Biochemist: How does a binder cover a largely nonpolar helical surface while satisfying the charged and polar groups around it? That is the problem at this site on an anti-sigma factor antagonist from Phycisphaerae.

The target is: MEVKEEQLNGHPVIAPQGDVDLGNSKDLQYHLRQSLNKKPKQLVVDLGGVPYMDSSGVATLVEAMQVSRRSGVSLVLCAMTPRVKSIFEIARLDKVFRIVDSRDQITNA

The starting nanobody is: QLQLVESGGGLVQAGGSMRLSCAASGFVHLLYRGWHRQAPGKQRELVAKIILGYTDYDDSVKGRFTISRDNTKNTVYLQMNSLKVEDTAVYYCAALSVRRGVPTMYWGQGTQVTVSS

Modelled complex:
Amino acid sequence: MEVKEEQLNGHPVIAPQGDVDLGNSKDLQYHLRQSLNKKPKQLVVDLGGVPYMDSSGVATLVEAMQVSRRSGVSLVLCAMTPRVKSIFEIARLDKVFRIVDSRDQITNA
Amino acid sequence: QLQLVESGGGLVQAGGSMRLSCAASGFVHLLYRGWHRQAPGKQRELVAKIILGYTDYDDSVKGRFTISRDNTKNTVYLQMNSLKVEDTAVYYCAALSVRRGVPTMYWGQGTQVTVSS
């Protein structure tokens, strides 16, 4: 899968493109792990390019959250599509992650 | 079709312990496993959830209840310690699968837990 790697005010941004499913979630996991291993103050995951995801995609983000907590990294998800947001709400993950509507709402940690 | 079967409920004295089990049968990739309860005259409420390795608990049971998972048996457990009369309820296990972006929540039939003083 395509994963765009960007910077926002010095913080890394990971922006996967396309649906996230069992066939490609390992690629997303790899990118998240590489960025988290550098122990930035903040990691942004921009989901605006993700129309939907399955359980494997959600599990990849939960794993990233667990790693971020152990590493002291602030993990922020942004720009969720309504479909992805609904999945997080049903799974009751919407209060577990820091989620913002767009990158404009992200400030320095 | 996915089926969830709870077991382990029954009568227990306040201060006692009980372990609930929820076996899943059927082949569905499950994201979320959880325990909910419904006391008489109340709405069903979340007690504990487990997603991958992440666990979370309702404040009323933190420190007393533990959710765990055995993937080899496709079974989730709820260990309930220091039980109170207020824990009396029907306990339901729940599971979430997301396939092609469509979430589906599955429920067990429920098991009664009664805590006597």

Structural biologist: Every structure and binding change here is a computational prediction, with none observed in an experiment. Residues are numbered sequentially along each chain, without an antibody numbering scheme.

Biochemist: The first round puts tyrosine in place of Leu96, in the binder's CDR3. What happens?

Structural biologist: Predicted affinity decreases sharply from the start. Leucine rests against the target's Ile90 and Ala91, while the tyrosine variant has no reliable bound structure. A long ring with a polar tip may fit poorly on that nonpolar patch.

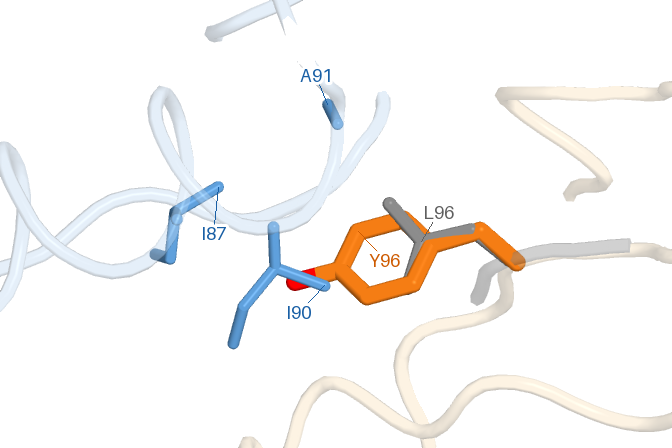
Tyrosine (new, orange) in place of Leu96 (old, gray), overlaid on the earlier pose, with target Ile87, Ile90 and Ala91 in blue. Dashes in these pictures mark polar contacts in a single prediction; the description keeps to bonds found in a majority of the models.

Biochemist: And isoleucine in place of Leu96?

Structural biologist: That is also computed to be strongly unfavorable, and the binder cannot be placed with confidence. Isoleucine matches leucine in size but branches nearer the backbone, so shape probably matters against target Ile90 and Ala91. Leucine stays.

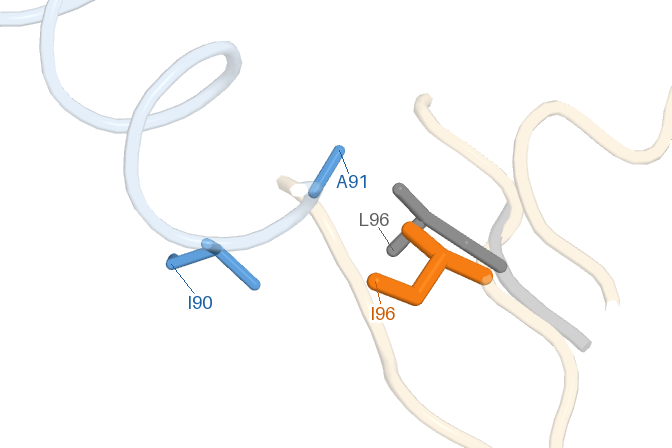
Isoleucine in place of Leu96, beside target Ile90 and Ala91.

Biochemist: What about serine in place of Gly53, in CDR2?

Structural biologist: Predicted affinity increases, making this the best design so far. Glycine only grazes target Gln66, whereas serine forms a hydrogen bond with it, plausibly because a small hydroxyl suits that amide. The binder's neighboring Tyr54 also gains contact with target Val62.

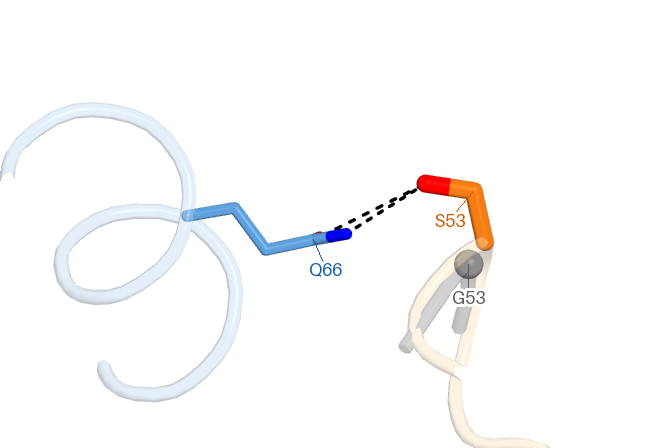
Serine in place of Gly53, with target Gln66.

Biochemist: With that serine carried forward, how does asparagine in place of Ile51 fare?

Structural biologist: It is predicted to be very harmful. This CDR2 isoleucine lies against the target's Val62 and Leu93, and with asparagine no dependable complex emerges. An amide would probably give up water there without finding hydrogen-bond partners.

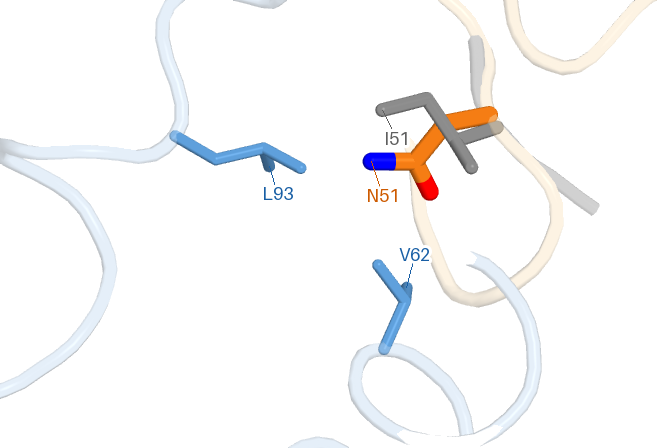
Asparagine in place of Ile51, overlaid on the earlier pose near target Val62 and Leu93.

Biochemist: Back in CDR3, what does histidine in place of Arg99 do?

Structural biologist: Predicted affinity is essentially unchanged. Either side chain only brushes target Asp54, which suggests that arginine's charge contributes little despite the nearby acid. Arginine is retained.

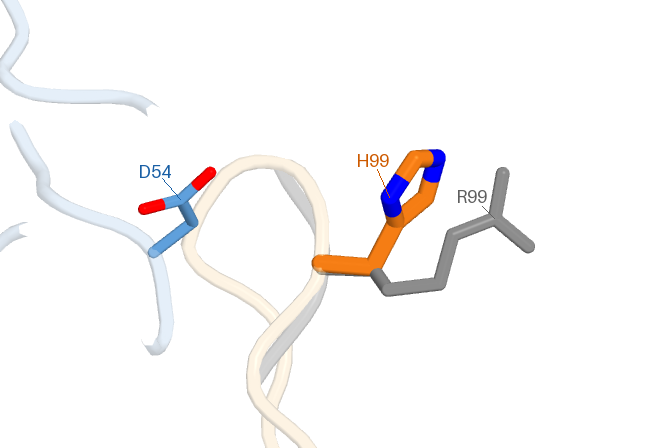
Histidine in place of Arg99, near target Asp54.

Biochemist: Further along that loop, what about phenylalanine in place of Arg100 with glutamate in place of Gly101?

Structural biologist: Predicted affinity is far lower, with no trustworthy pose. Originally, Arg100 lightly touches target Tyr52 and Asp54, and Gly101 skims target Tyr52, Met53, Arg83 and Ile87. The pair adds bulk and makes the loop more negative near an aspartate, but neither mutation can be blamed separately.

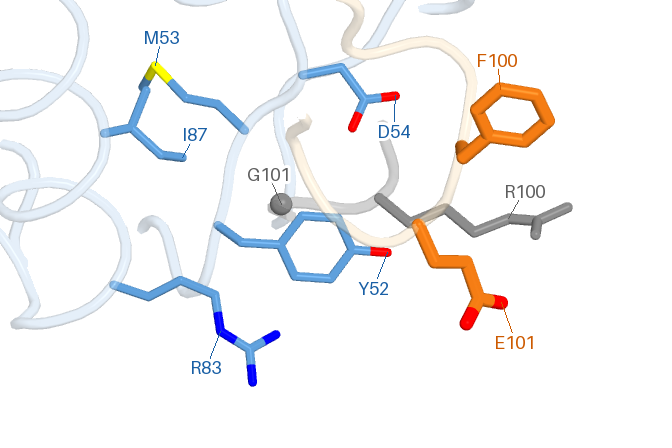
Phenylalanine in place of Arg100 and glutamate in place of Gly101, overlaid on the earlier pose by target Tyr52, Met53, Asp54, Arg83 and Ile87.

Biochemist: And tyrosine in place of Gly101, alone?

Structural biologist: The mutation is computed to be highly unfavorable, and the binding geometry becomes uncertain. Glycine's faint contacts don't explain so large a loss. Perhaps there is no room for a ring, or the loop needs a backbone conformation that glycine adopts easily.

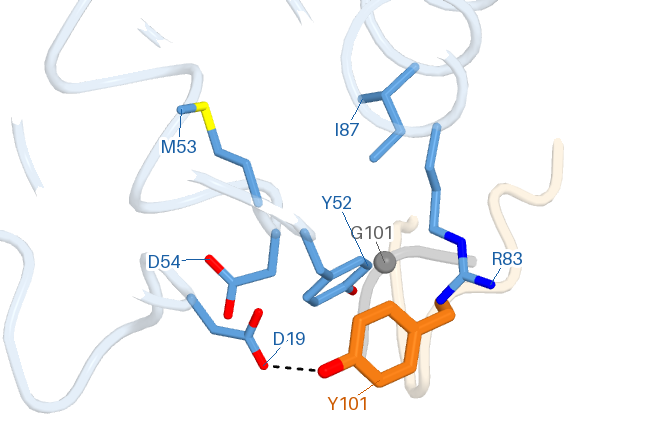
Tyrosine in place of Gly101, with target Tyr52, Met53, Arg83 and Ile87.

Biochemist: What comes of arginine in place of Leu52, in CDR2?

Structural biologist: It is predicted to be helpful, and joins Ser53 in the best design so far. Arginine keeps leucine's contact with target Ala59 and adds a salt bridge to Glu63. Its hydrocarbon stem and positive tip seem well matched to a nonpolar spot beside an acid. Elsewhere, binder Leu31 gains a backbone hydrogen bond to target Ser55, and binder Ile51 reaches target Ala59.

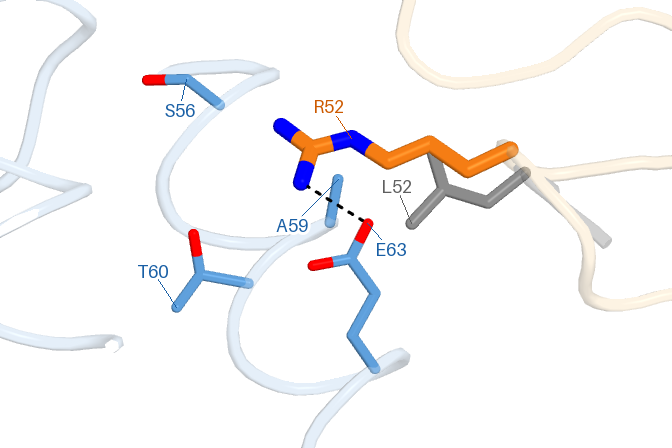
Arginine in place of Leu52, with target Ser56, Ala59, Thr60 and Glu63.

Biochemist: How about glutamine in place of Lys49 together with leucine in place of Arg100?

Structural biologist: Predicted affinity decreases steeply, and no convincing complex is found. In the best design so far, Lys49 of CDR2 donates a hydrogen bond to the backbone of target Arg92, and Arg100 now leans on target Tyr52. Disturbing either could be responsible, as could removing two positive charges.

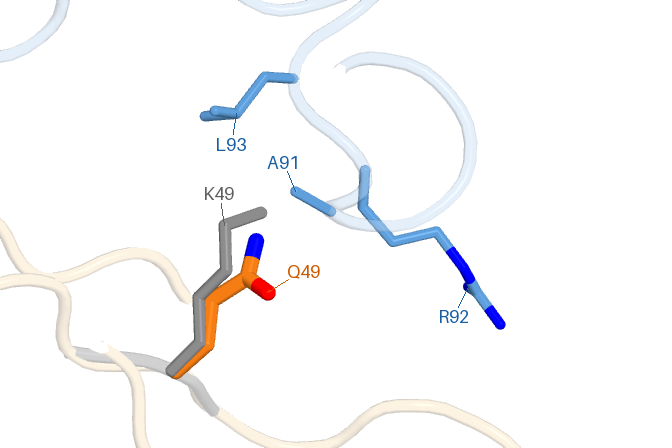
Glutamine in place of Lys49, overlaid on the earlier pose beside target Ala91, Arg92 and Leu93.

Biochemist: In CDR1, what is the effect of proline in place of His29?

Structural biologist: It is predicted to be harmless, though without benefit, so histidine stays. Histidine just reaches target Leu22 and Ser55, and proline keeps only a glancing contact with Ser55. The position appears peripheral enough to accept a constrained backbone.

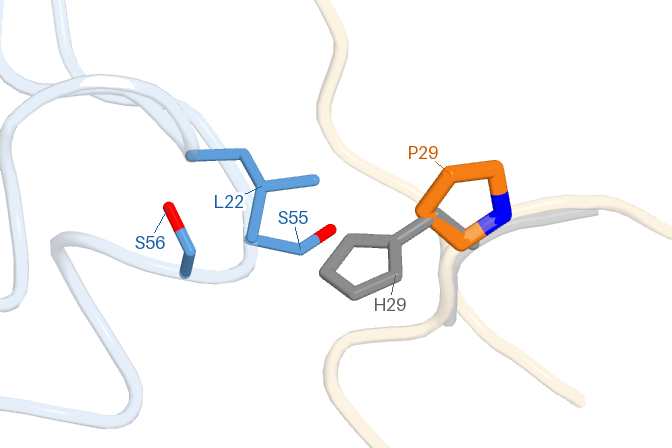
Proline in place of His29, near target Leu22, Ser55 and Ser56.

Biochemist: What about isoleucine in place of the binder's Arg52?

Structural biologist: Predicted affinity is lower. Isoleucine still covers target Ala59 but cannot pair with Glu63, and the contacts that binder Leu31 and Ile51 gain alongside arginine disappear. Nonpolar contact alone seems to do only part of this position's job.

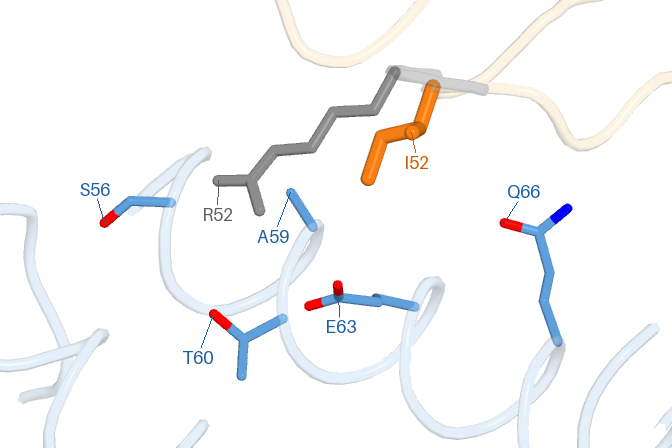
Isoleucine in place of Arg52, with target Ala59, Glu63 and Gln66.

Biochemist: And glutamate in place of Val98, in CDR3?

Structural biologist: That is computed to be strongly unfavorable. Valine sits against target Asp54 and Ile87, while its backbone hydrogen-bonds with target Ser55, including main chain to main chain. Glutamate keeps only the Asp54 contact, where like charges probably repel. Binder Leu31 also loses its hydrogen bond to Ser55 and its contact with target Ala59. New contacts from binder Gly101 to target Arg83 and binder Pro103 to target Ile87 evidently don't compensate.

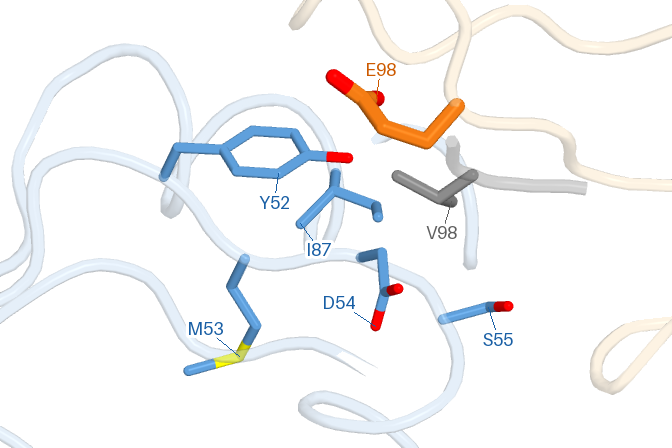
Glutamate in place of Val98, among target Asp54, Ser55 and Ile87.

Biochemist: Suppose the binder has glutamate in place of Leu96 and isoleucine in place of Val98?

Structural biologist: Predicted affinity is much lower, and the variant lacks a credible pose. Putting a charge where leucine meets target Ile90 and Ala91 is a plausible cause, but this round cannot separate that from an effect on valine's contacts with target Asp54, Ser55 and Ile87.

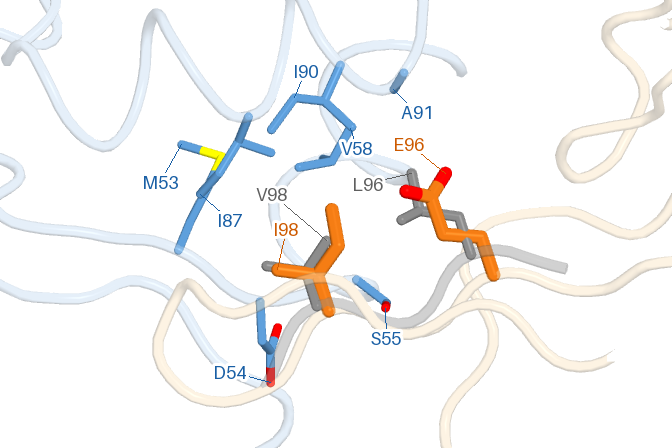
Glutamate in place of Leu96 and isoleucine in place of Val98, with target Asp54, Ser55, Ile87, Ile90 and Ala91.

Biochemist: What of leucine in place of Lys49 with tryptophan in place of Leu96?

Structural biologist: Together they are predicted to be very harmful, leaving the bound arrangement unresolved. Leucine's side chain cannot make lysine's hydrogen bond to the target's Arg92 backbone, and tryptophan may crowd target Ile90 and Ala91. Either or both could account for the loss.

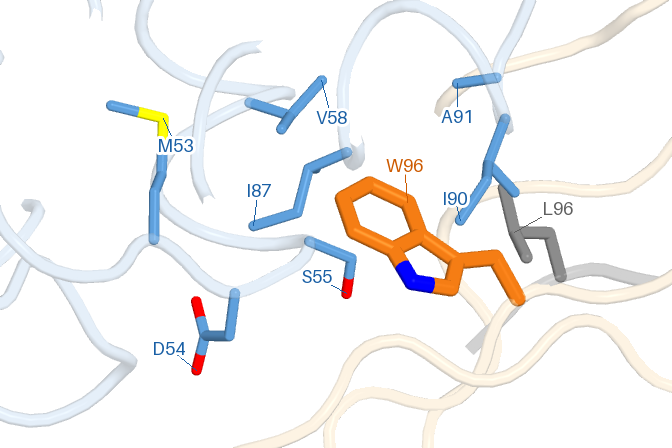
Tryptophan in place of Leu96, near target Val58, Ile87, Ile90 and Ala91.

Biochemist: How does leucine in place of Pro103, in CDR3, compare?

Structural biologist: Predicted affinity decreases. Proline contacts target Ile90, and leucine reaches Ile87 as well, so the contacts don't explain the result. Proline's rigidity may help hold the loop in shape.

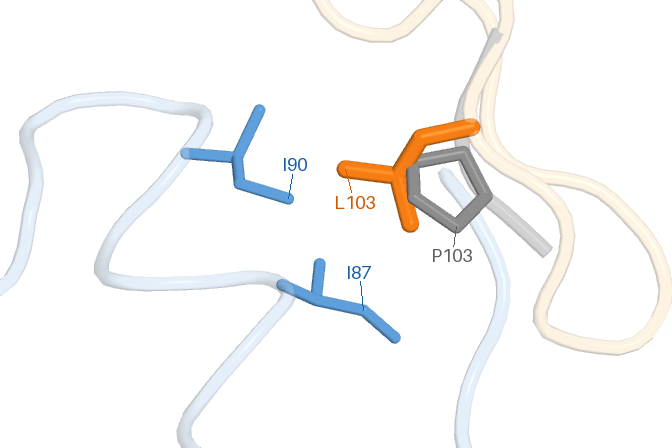
Leucine in place of Pro103, beside target Ile87 and Ile90.

Biochemist: And histidine in place of Tyr54, in CDR2?

Structural biologist: The mutation is computed to be unfavorable. Both rings lie against target Val62, Met65 and Gln66, although binder Ile51 loses touch with target Ala59. The smaller, more polar ring probably covers this mostly hydrophobic stretch less well.

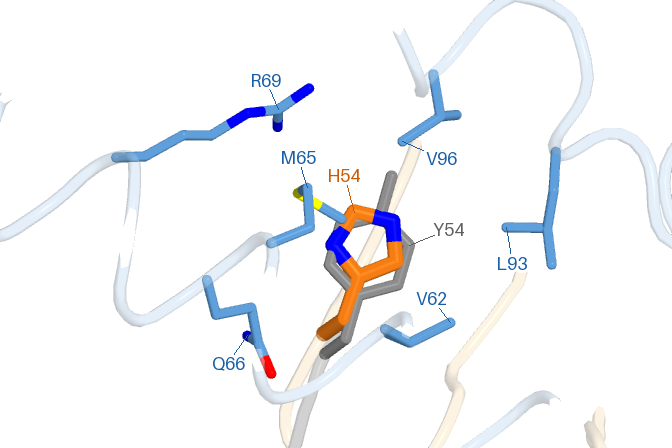
Histidine in place of Tyr54, with target Val62, Met65 and Gln66.

Biochemist: What about tryptophan in place of Tyr54 with isoleucine in place of Val98?

Structural biologist: Predicted affinity is higher, and both enter the best design so far. Tryptophan keeps tyrosine's partners and extends to target Leu93 and Val96. Isoleucine preserves valine's contacts, including the backbone hydrogen bonds with target Ser55, while binder Leu96 loses contact with target Ile90. Broader nonpolar coverage by the larger ring is a reasonable explanation, but neither mutation appears alone, so the credit belongs to the pair.

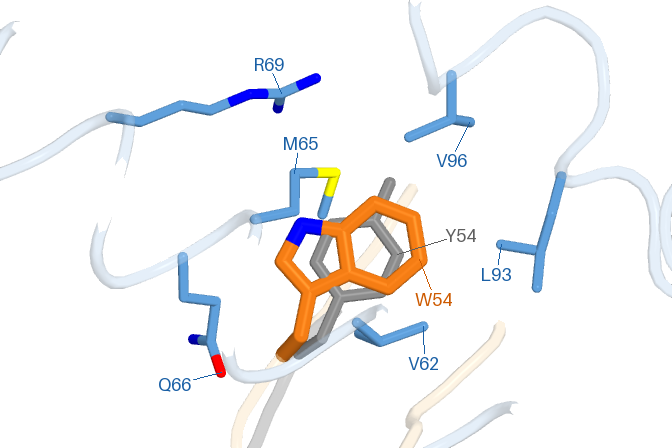
Tryptophan in place of Tyr54, with target Val62, Met65, Gln66, Leu93 and Val96.

Biochemist: On that background, what does isoleucine in place of Arg52 do?

Structural biologist: Predicted affinity decreases greatly, so arginine stays. Here arginine both lies along target Glu63 and forms the salt bridge, whereas isoleucine retains only target Ala59. Binder Leu31 again loses its hydrogen bond to target Ser55, and binder Ile51 its contact with Ala59. The repeated pattern suggests that the charge pair helps seat the nearby loops.

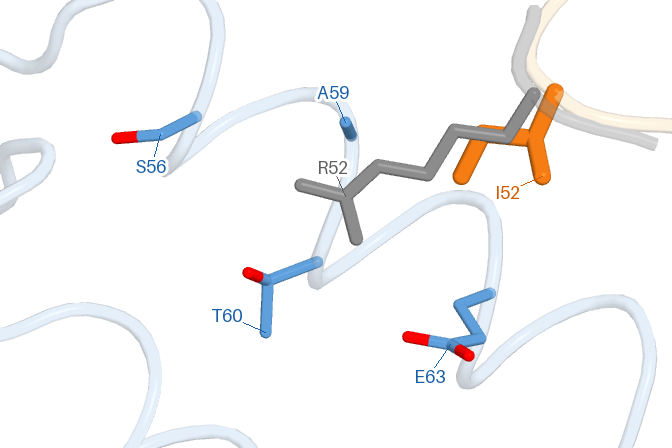
Isoleucine in place of Arg52, beside target Ser56, Ala59, Thr60 and Glu63.

Biochemist: And aspartate in place of both Ile51 and Ser53 in the binder?

Structural biologist: The pair is predicted to be severely harmful, with no well-defined complex. One carboxylate would face target Ala59, Val62 and Leu93, where burying charge should be costly. The other replaces the serine that hydrogen-bonds to target Gln66. Their separate shares are unknown.

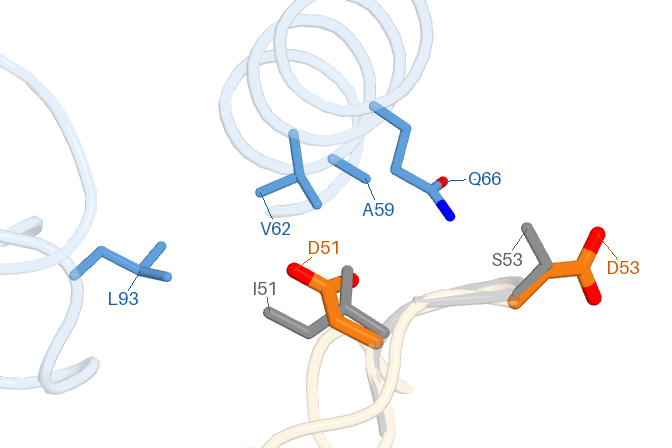
Aspartate in place of Ile51 and Ser53, overlaid on the earlier pose with target Ala59, Val62, Gln66 and Leu93.

Biochemist: Which design comes out best overall?

Structural biologist: The one with serine in place of Gly53, arginine in place of Leu52, tryptophan in place of Tyr54 and isoleucine in place of Val98. Its predicted affinity is far higher than the starting design's, and its interface is modelled with confidence.

Its sequence is: QLQLVESGGGLVQAGGSMRLSCAASGFVHLLYRGWHRQAPGKQRELVAKIIRSWTDYDDSVKGRFTISRDNTKNTVYLQMNSLKVEDTAVYYCAALSIRRGVPTMYWGQGTQVTVSS

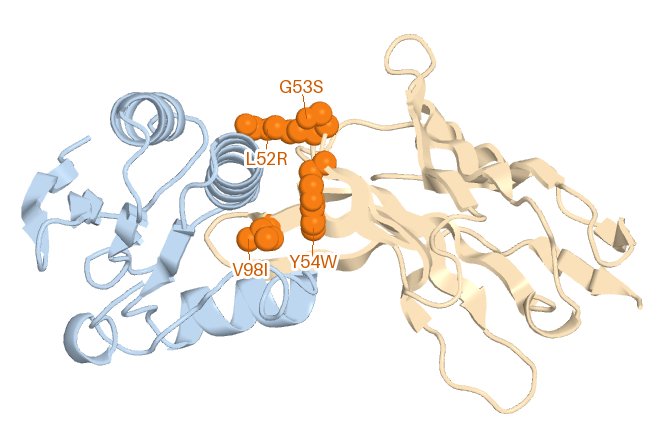
The whole final complex, with the target pale blue, the binder pale orange and side chains that differ from the start as orange spheres.

Biochemist: So what does this target want from a binder?

Structural biologist: The predictions favor fitted nonpolar contacts with polar partners alongside. In CDR2, that means hydrophobic Ile51 against target Ala59, Val62 and Leu93, and a large aromatic at position 54 reaching target Met65 and Val96. Around them, binder Arg52 pairs with target Glu63, Ser53 hydrogen-bonds to target Gln66, and Lys49 to the target's Arg92 backbone.

In CDR3, they favor leucine at 96 by target Ala91, valine or isoleucine at 98 with its backbone bonded to target Ser55, glycine at 101, and proline at 103 against target Ile90. Binder Leu31, Tyr32 and Leu46 also sit in the interface, though no mutation probes them.

They disfavor polar or acidic side chains at binder positions 51 and 98, reshaping Leu96, bulk at 101, histidine at 54 and losing the positive charge at 52.